# Fitting a helical minibinder to a SnoaL-like polyketide cyclase

The site on this SnoaL-like polyketide cyclase, from an unclassified Chloroflexota bacterium, posed a problem of mixed chemistry. Methionines, aromatic rings and branched hydrocarbon side chains lay among acidic residues and open backbone groups, spread over strands, helices and loops. The 87-residue minibinder had to cover the greasy surface without leaving polar groups buried and unpartnered.

Target sequence: MSGEENKALVRRYLDAISGKPKPTSILDQFLSDEILKRHIAETEFGFPNYEIIAEEMLADGDKVMVKVLIRGVHRGNFMGIPATGKQIEALGALIYTITNGKISDHWMLADSMTMMQQLGVIPVQEA

Starting binder: SFIEEQVERLARYLASQLDLNEKQKRRLRELVAETRKIARGPVIDAKKLHDNLDEIRDFFVEVAKEEGNKAMEKLTILLFAFRKHFQ

Structure prediction before any mutation:
Amino acid sequence: MSGEENKALVRRYLDAISGKPKPTSILDQFLSDEILKRHIAETEFGFPNYEIIAEEMLADGDKVMVKVLIRGVHRGNFMGIPATGKQIEALGALIYTITNGKISDHWMLADSMTMMQQLGVIPVQEA
Amino acid sequence: SFIEEQVERLARYLASQLDLNEKQKRRLRELVAETRKIARGPVIDAKKLHDNLDEIRDFFVEVAKEEGNKAMEKLTILLFAFRKHFQ
């Protein structure tokens, strides 16, 4: 697939899930990456209908790199942290690998420092 | 880049919570420099980024263990696991 086709696939995927329920029937249309499906389910439980909004997208070969804005409200247990009711808003970087028209592998670095500060797990550091 | 900024921010925070000796400071600088090299390359290699981040995580976990700092050991693991979600 071309880089433009790969970017279009990722755009359709993010649009299908951002701010919405993320059932397996939708995820299976875009993902063959089983680890990613599990991560989404865990994250959706902690942050129902979380948003993931592409701000920048670059394609190179079978890779699509995305800068995203993540928003959500912490309403369920997530990684051992009981629901805080607090909102998160933070950036992330993603690299998706496309194989046979589906996302087959992923890499992510979310701004976990900002998120953990927003959730009250670690303090905001002073200058 | 965003990747470089986030790794540097994580490394700075964790280093501020622990007592690194000079050998450990040099090793940390090498690990973060590798992040920059990977992130600035013409093709970003996700496998190399994954391995590099795992090395940085393991570096801080080991420093925390040497100090007997269980809280920082757990927080380090959590911070590096947390980053993989929201996709």
């Amino acid at each position: 697939m071309s880089g433009e086709e790969n970017k279009a696939l990722v755009r359709r995927y993010l649009d299908a899930i951002s701010g919405k329920p993320k059932p397996t029937s939708i995820l299976d249309q875009f993902l063959s990456d089983e680890i990613l499906k599990r991560h989404i389910a865990e994250t959706e439980f902690g942050f129902p209908n979380y948003e993931i909004i592409a701000e920048e997208m670059l394609a190179d070969g079978d890779k699509v790199m995305v800068k995203v804005l993540i928003r959500g409200v912490h309403r369920g247990n997530f990684m051992g942290i009981p629901a805080t009711g607090k909102q998160i808003e933070a950036l992330g970087a993603l690299i998706y690998t496309i194989t046979n028209g589906k996302i087959s592998d992923h890499w992510m670095l979310a701004d976990s420092m900002t998120m953990m500060q927003q959730l009250g797990v670690i303090p905001v550091q002073e200058a | 880049s965003f990747i470089e900024e986030q790794v540097e921010r994580l490394a700075r925070y964790l280093a501020s919570q622990l007592d690194l000796n000079e050998k450990q400071k040099r090793r940390l600088r090498e690990l973060v420099a590798e992040t920059r090299k990977i992130a600035r390359g013409p093709v970003i290699d996700a496998k190399k980024l994954h391995d590099n981040l795992d090395e940085i995580r393991d570096f801080f976990v080991e420093v925390a263990k040497e100090e007997g700092n269980k809280a920082m050991e757990k927080l380090t693991i959590l911070l590096f696991a947390f980053r993989k979600h929201f996709q």

All structures and binding effects described here were computed, and none was measured. The binder met the target mainly through helix 1, helix 3, helix 4 and its C-terminal tail. Each candidate carried one edit and was compared with the current lead, initially the starting binder.

## 1. E5R

Binder E5, in helix 1, had no lasting contact with the target. The E5R variant's predicted engagement with the target intensified, and it became the current lead. The arginine found no partner either, but binder K84 gained a salt bridge to target D105, and binder F82 a backbone hydrogen bond to target A110. The benefit may have been indirect, perhaps from reversing a charge near an acidic surface.

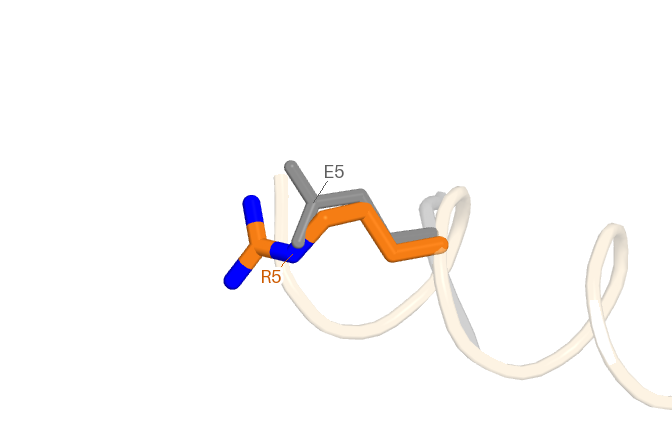
The E5R edit, with the old side chain gray and the new one orange; target residues, blue in the close-ups, are too distant to appear here. Dashes in these pictures mark polar contacts in a single prediction; the text goes by what most predictions agree on, which may be fewer bonds.

## 2. L78S

Binder L78, in helix 4, rested against target M79 and M116. L78S rendered the binder much less potent in the prediction and was dropped. Serine only grazed the methionines, and the binder settled into a different position. A small polar side chain was probably a poor cover for this greasy patch.

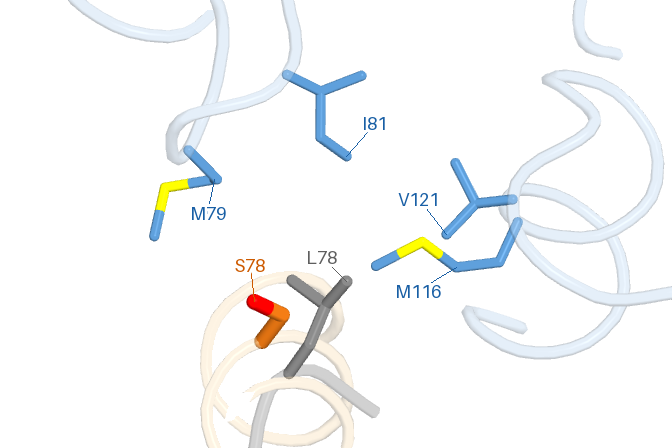
L78S beside target M79, I81, M116 and V121.

## 3. Q6N

Binder Q6, in helix 1, lay against target D111. Introducing Q6N raised predicted binding, and this candidate became the current lead, carrying E5R with it. Asparagine touched target L109 and hydrogen-bonded to the backbone of target A110. Being one methylene shorter apparently put the amide at a more useful distance from the main chain.

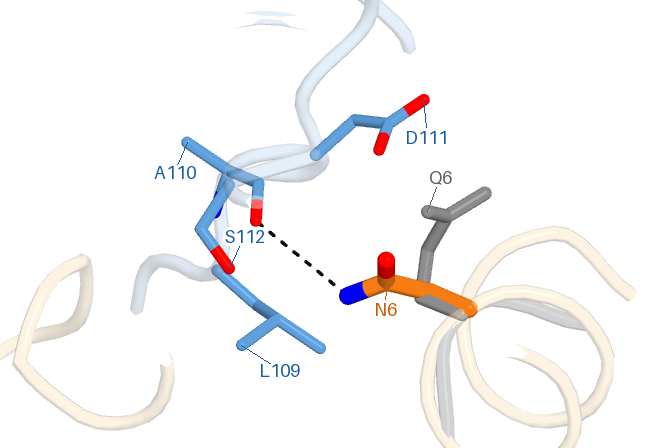
Q6N beside target L109, A110, D111 and S112.

## 4. L78S

L78S was tried on the new lead, where the leucine leaned on target M116. In this variant the modelled interaction was weakened, and the leucine stayed. Serine again hardly reached target M79 or M116, and binder K84 lost its salt bridge. Reduced nonpolar burial remained the likeliest cause.

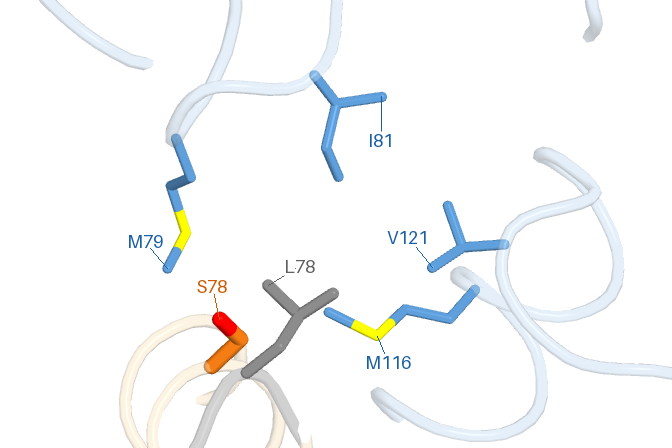
L78S with target M79, I81, M116 and V121.

## 5. A46K

Binder A46, in helix 3, sat against target W107. The A46K variant's predicted engagement faded, so it was set aside. Lysine kept W107, reached target I95, hydrogen-bonded to target T97 and formed a salt bridge with target D105. Meanwhile binder K84 lost its own links to D105 and target H106. The new lysine may simply have displaced an existing partner.

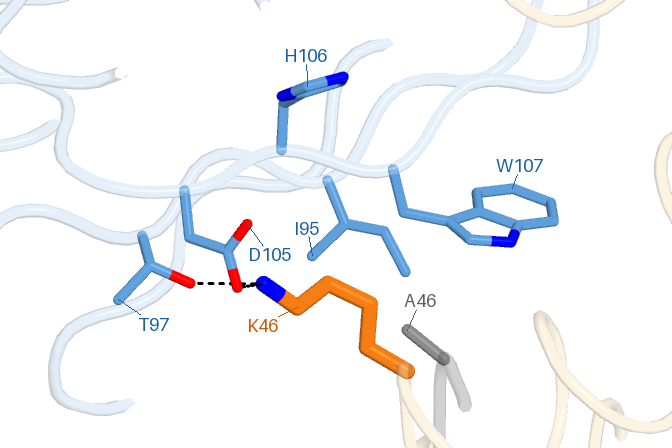
A46K beside target I95, T97, D105 and W107.

## 6. F2G

Binder F2, at the start of helix 1, lay across target strand residues L91, G92 and A93 and touched target D111. F2G rendered the binder far less potent in the model and was rejected. Glycine kept none of these contacts. Target G92 and A93 offer a low, flat surface that a ring can cover, and removing the ring probably left it bare.

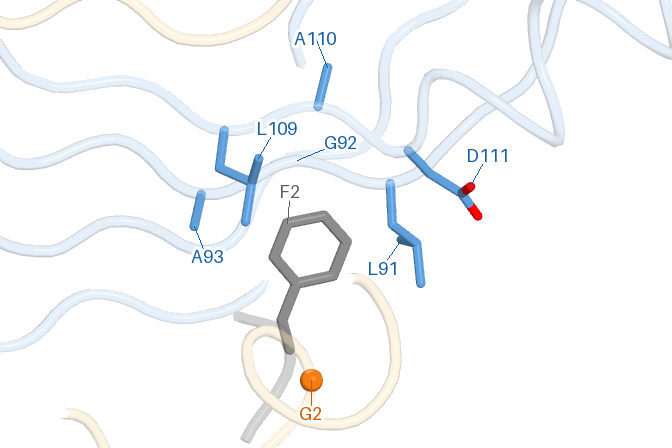
F2G beside target L91, G92, A93 and D111.

## 7. R83K

Binder R83, in helix 4, pressed against target L109. Introducing R83K left predicted binding essentially intact, and the current lead was retained. Lysine only brushed target M108 and L109, which suggested that the guanidinium group was dispensable, at least with another long cation in its place.

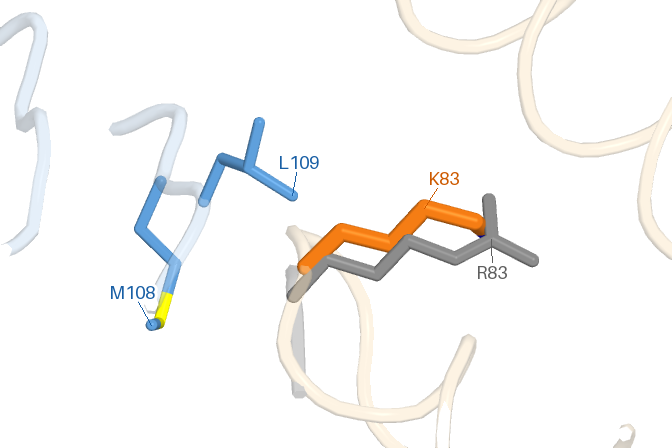
R83K beside target M108 and L109.

## 8. Y13V

Binder Y13, in helix 1, spanned target M113 and I122. In the Y13V variant the computed interaction was weakened, and the edit was not kept. Valine still touched M113 but lost I122. It was suitably nonpolar but seemingly too short to bridge the two.

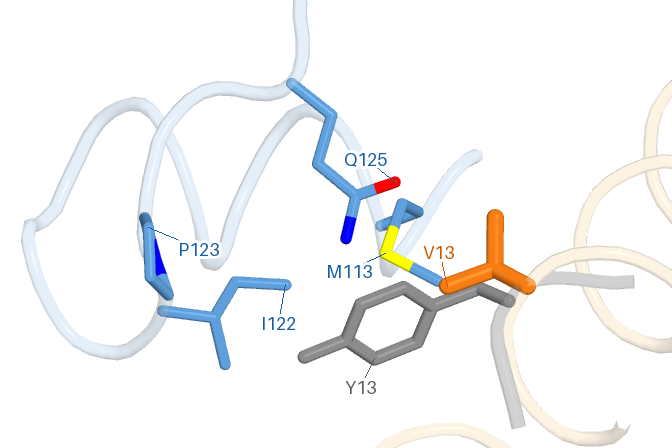
Y13V beside target M113, I122, P123 and Q125.

## 9. F82Y

Binder F82, in helix 4, nestled among target F78, M79, A110, S112, M115 and M116, with a backbone hydrogen bond to A110. The F82Y variant's engagement was predicted to fade, so phenylalanine stayed. Tyrosine picked up target H39 but lost S112, M116 and the backbone bond. Accommodating a hydroxyl in this largely nonpolar pocket probably pulled the ring out of place.

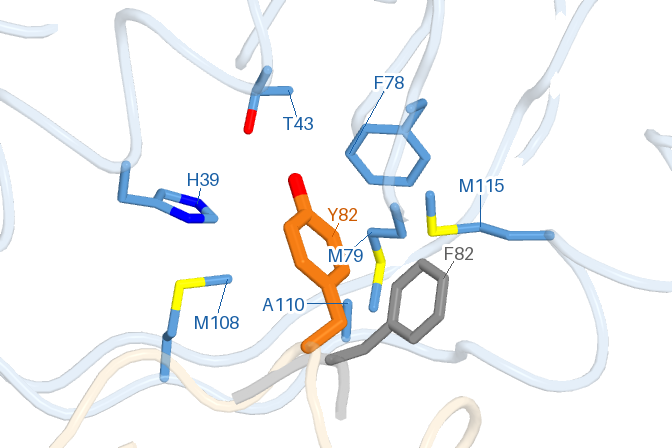
F82Y among target H39, F78, M79, A110 and M115.

## 10. R9Y

Binder R9, in helix 1, formed a salt bridge with target D111, lay along target M113 and hydrogen-bonded to target T114 and Q117. R9Y rendered the binder less potent in the prediction and was discarded. Tyrosine preserved the M113 contact and the Q117 bond, but not the links to D111 and T114. Losing the positive charge beside the aspartate was the likely cost.

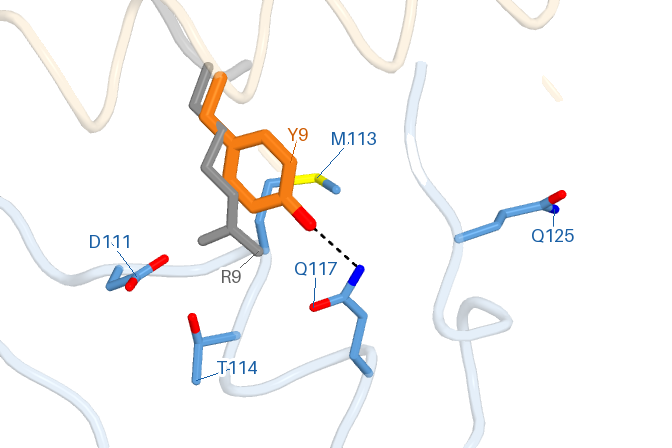
R9Y beside target D111, M113, T114 and Q117.

## 11. Y13E

Y13E placed an acid where binder Y13 bridged target M113 and I122. Introducing it lowered predicted binding sharply, and the current lead stood. Glutamate kept only M113, and the binder moved on the target. Like valine it missed I122, but it also brought a charge to a hydrophobic surface, which may explain the larger loss.

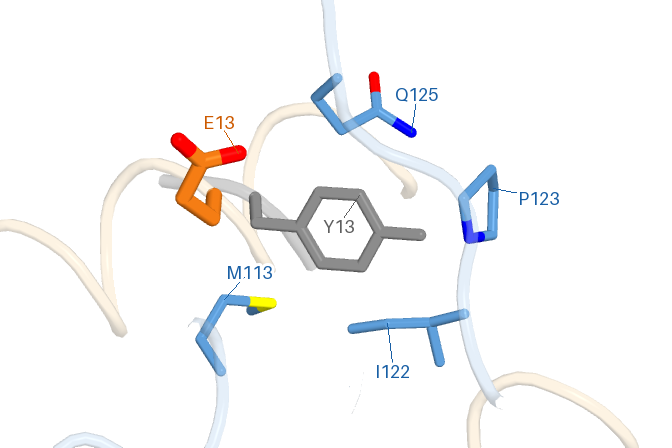
Y13E beside target M113, I122, P123 and Q125.

## 12. L79I

Binder L79, in helix 4, touched target S112, M113 and M116, and its backbone hydrogen-bonded to S112. In the L79I variant the modelled interaction was preserved, with no gain to carry forward. Isoleucine kept the backbone bond and M116 while giving up the other side-chain contacts. The position appeared to tolerate different branching at the same size and polarity.

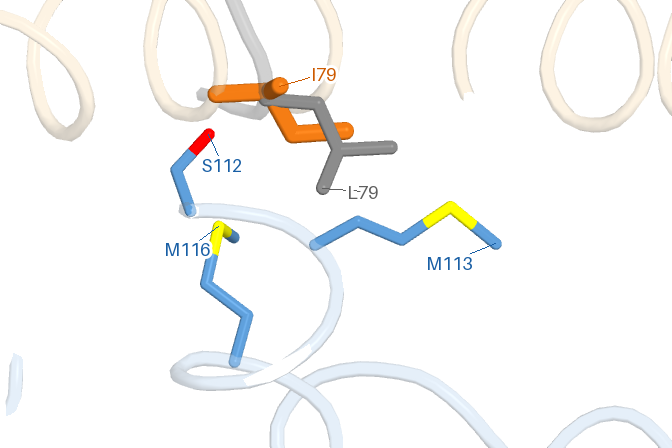
L79I beside target S112, M113 and M116.

## 13. F2E

F2E put a carboxylate in place of the binder ring that covered target L91, G92 and A93 next to D111. The variant's predicted engagement faded severely, and it was rejected. The model could not place the binder reliably, so no new contacts could be read. A charge on this nonpolar strand, close to an aspartate, was plausibly a poor substitute for the ring.

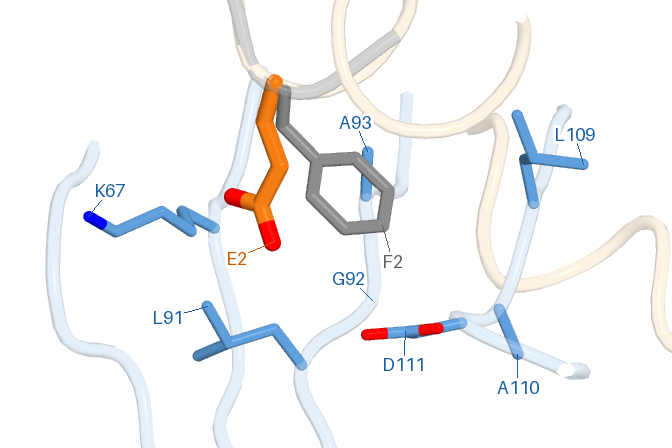
F2E laid onto the earlier design's pose, near target K67, L91, G92, A93 and D111.

## 14. R9K

R9K exchanged one cation for another where binder R9 engaged target D111, M113, T114 and Q117. It rendered the binder neither more nor less potent in the prediction, so arginine remained. Lysine kept the salt bridge, the M113 contact and the T114 bond, losing Q117. Tyrosine had kept Q117 and done worse, so the links to D111 and T114 seemed to matter more.

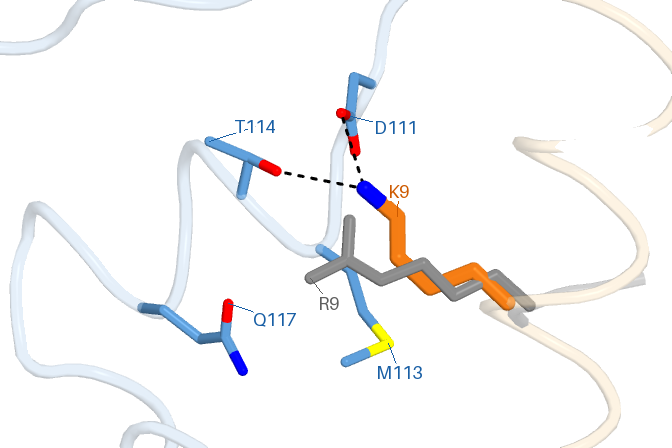
R9K beside target D111, M113, T114 and Q117.

## 15. F2R

F2R set a positive charge where binder F2 met target L91, G92, A93 and D111. Introducing it lowered predicted binding drastically, and it was not adopted. As with glutamate, no trustworthy placement of the binder emerged. With glycine and both charges faring so badly, the common cause was most likely the missing hydrophobic ring.

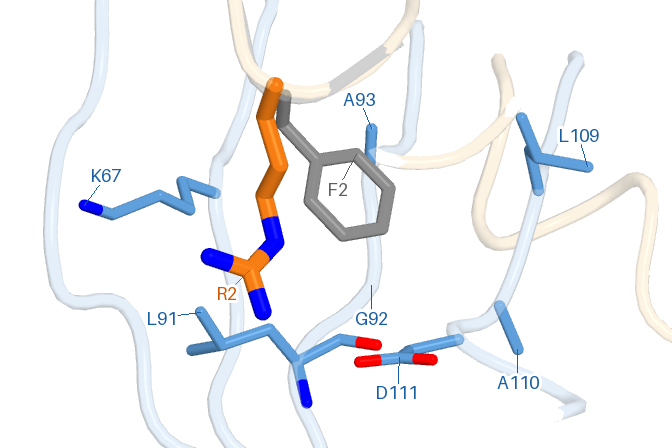
F2R laid onto the earlier design's pose, near target K67, L91, G92, A93 and D111.

## 16. K84F

Binder K84, in helix 4, formed a salt bridge with target D105, lay along target H106 and W107, and hydrogen-bonded to the backbones of H106 and target M108. In the K84F variant the computed interaction was greatly weakened, and lysine was kept. Phenylalanine gave up all these partners and met target H39 instead. The ring could not supply lysine's polar bonds, and probably unseated the end of the helix from the strand.

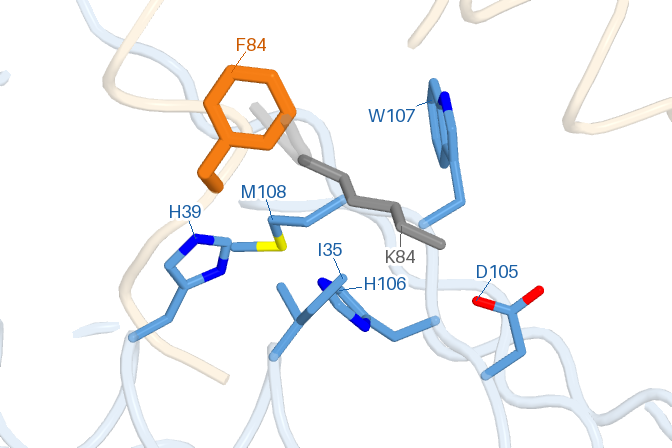
K84F among target H39, D105, H106, W107 and M108.

## 17. L75V

Binder L75, in helix 4, touched target I122. The L75V variant's predicted engagement intensified, and it became the current lead. Valine kept the same partner, so its own contacts did not explain the gain. Elsewhere, binder A81 and F82 reached target M79 and I81 respectively, and binder N6 bonded to target D111, though some other contacts lapsed. The smaller side chain may have let the helix settle more closely.

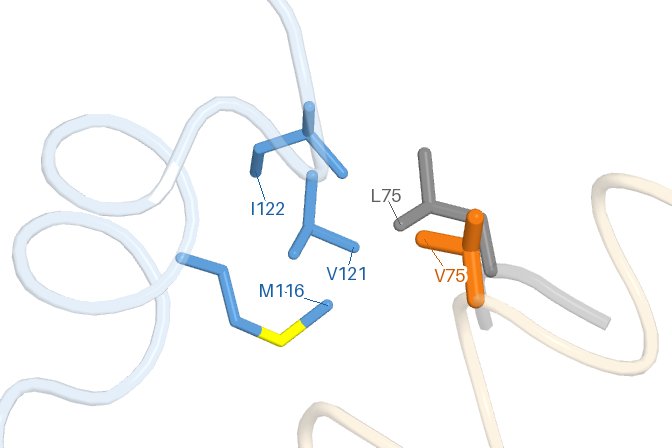
L75V beside target M116, V121 and I122.

## 18. L10W

Binder L10, in helix 1, by now only skimmed target M113. L10W rendered the binder less potent in the model and was left behind. Tryptophan spread over target L109, D111 and M113, but binder N6 lost its hydrogen bond to D111. The indole may have crowded the aspartate, trading a polar bond for less useful bulk.

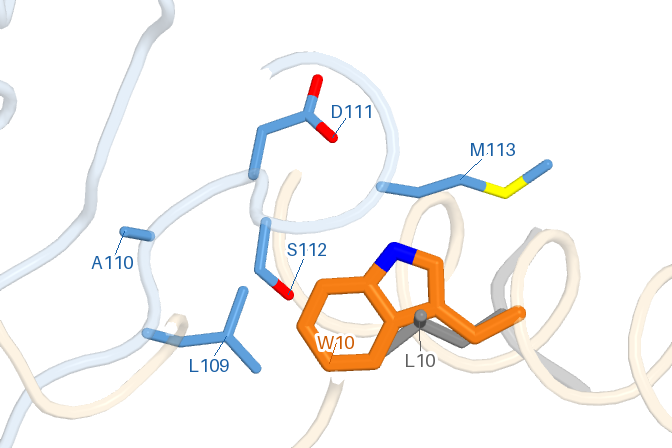
L10W beside target L109, D111 and M113.

## 19. L78S

L78S was applied to the lead carrying V75, in which binder L78 still leaned on target M116. Introducing it lowered predicted binding substantially, and it was rejected. Serine did touch M116 this time, while binder F2, I3 and N6 all lost target L109. Across the three backgrounds, proximity to the methionine seemed no substitute for leucine's nonpolar bulk.

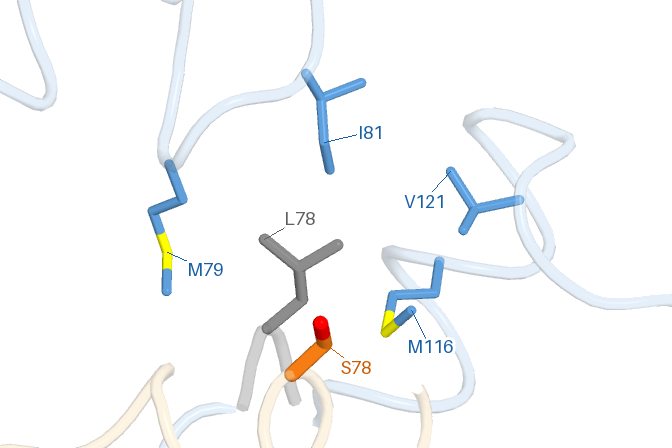
L78S near target M79, I81, M116 and V121.

## What the predictions favored

The best design overall combined E5R, Q6N and L75V. It was predicted to bind far better than the starting binder, with a confidently modelled interface.

Final binder: SFIERNVERLARYLASQLDLNEKQKRRLRELVAETRKIARGPVIDAKKLHDNLDEIRDFFVEVAKEEGNKAMEKVTILLFAFRKHFQ

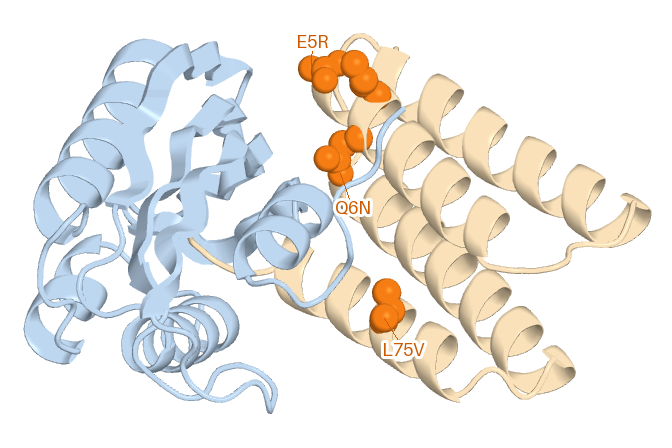
The whole final complex, with the target pale blue, the binder pale orange and the side chains that differ from the start as orange spheres.

The predictions favored well-fitted hydrophobic side chains at the main anchors: binder F2 across target L91, G92 and A93, binder Y13 between target M113 and I122, binder L78 on target M116, and binder F82 in the methionine-rich pocket. Valine was preferred to leucine at binder position 75, while leucine and isoleucine both served at 79. The binder's H85, F86 and Q87 also made extensive contacts, and its I3, L49 and L53 lay against target W107, but none of these was varied.

Among the binder's polar positions, the models favored a cation at 9 for target D111, a short amide at 6, and arginine over glutamate at 5. Either arginine or lysine suited 83. Lysine was much preferred to phenylalanine at 84, although its contacts did not persist in the final model.

The changes to avoid, on these predictions, were shrinking or charging the aromatic anchors at binder positions 2 and 13, placing a hydroxyl at 78 or 82, and adding bulk at 10 or 46, where new contacts came at the expense of existing polar bonds.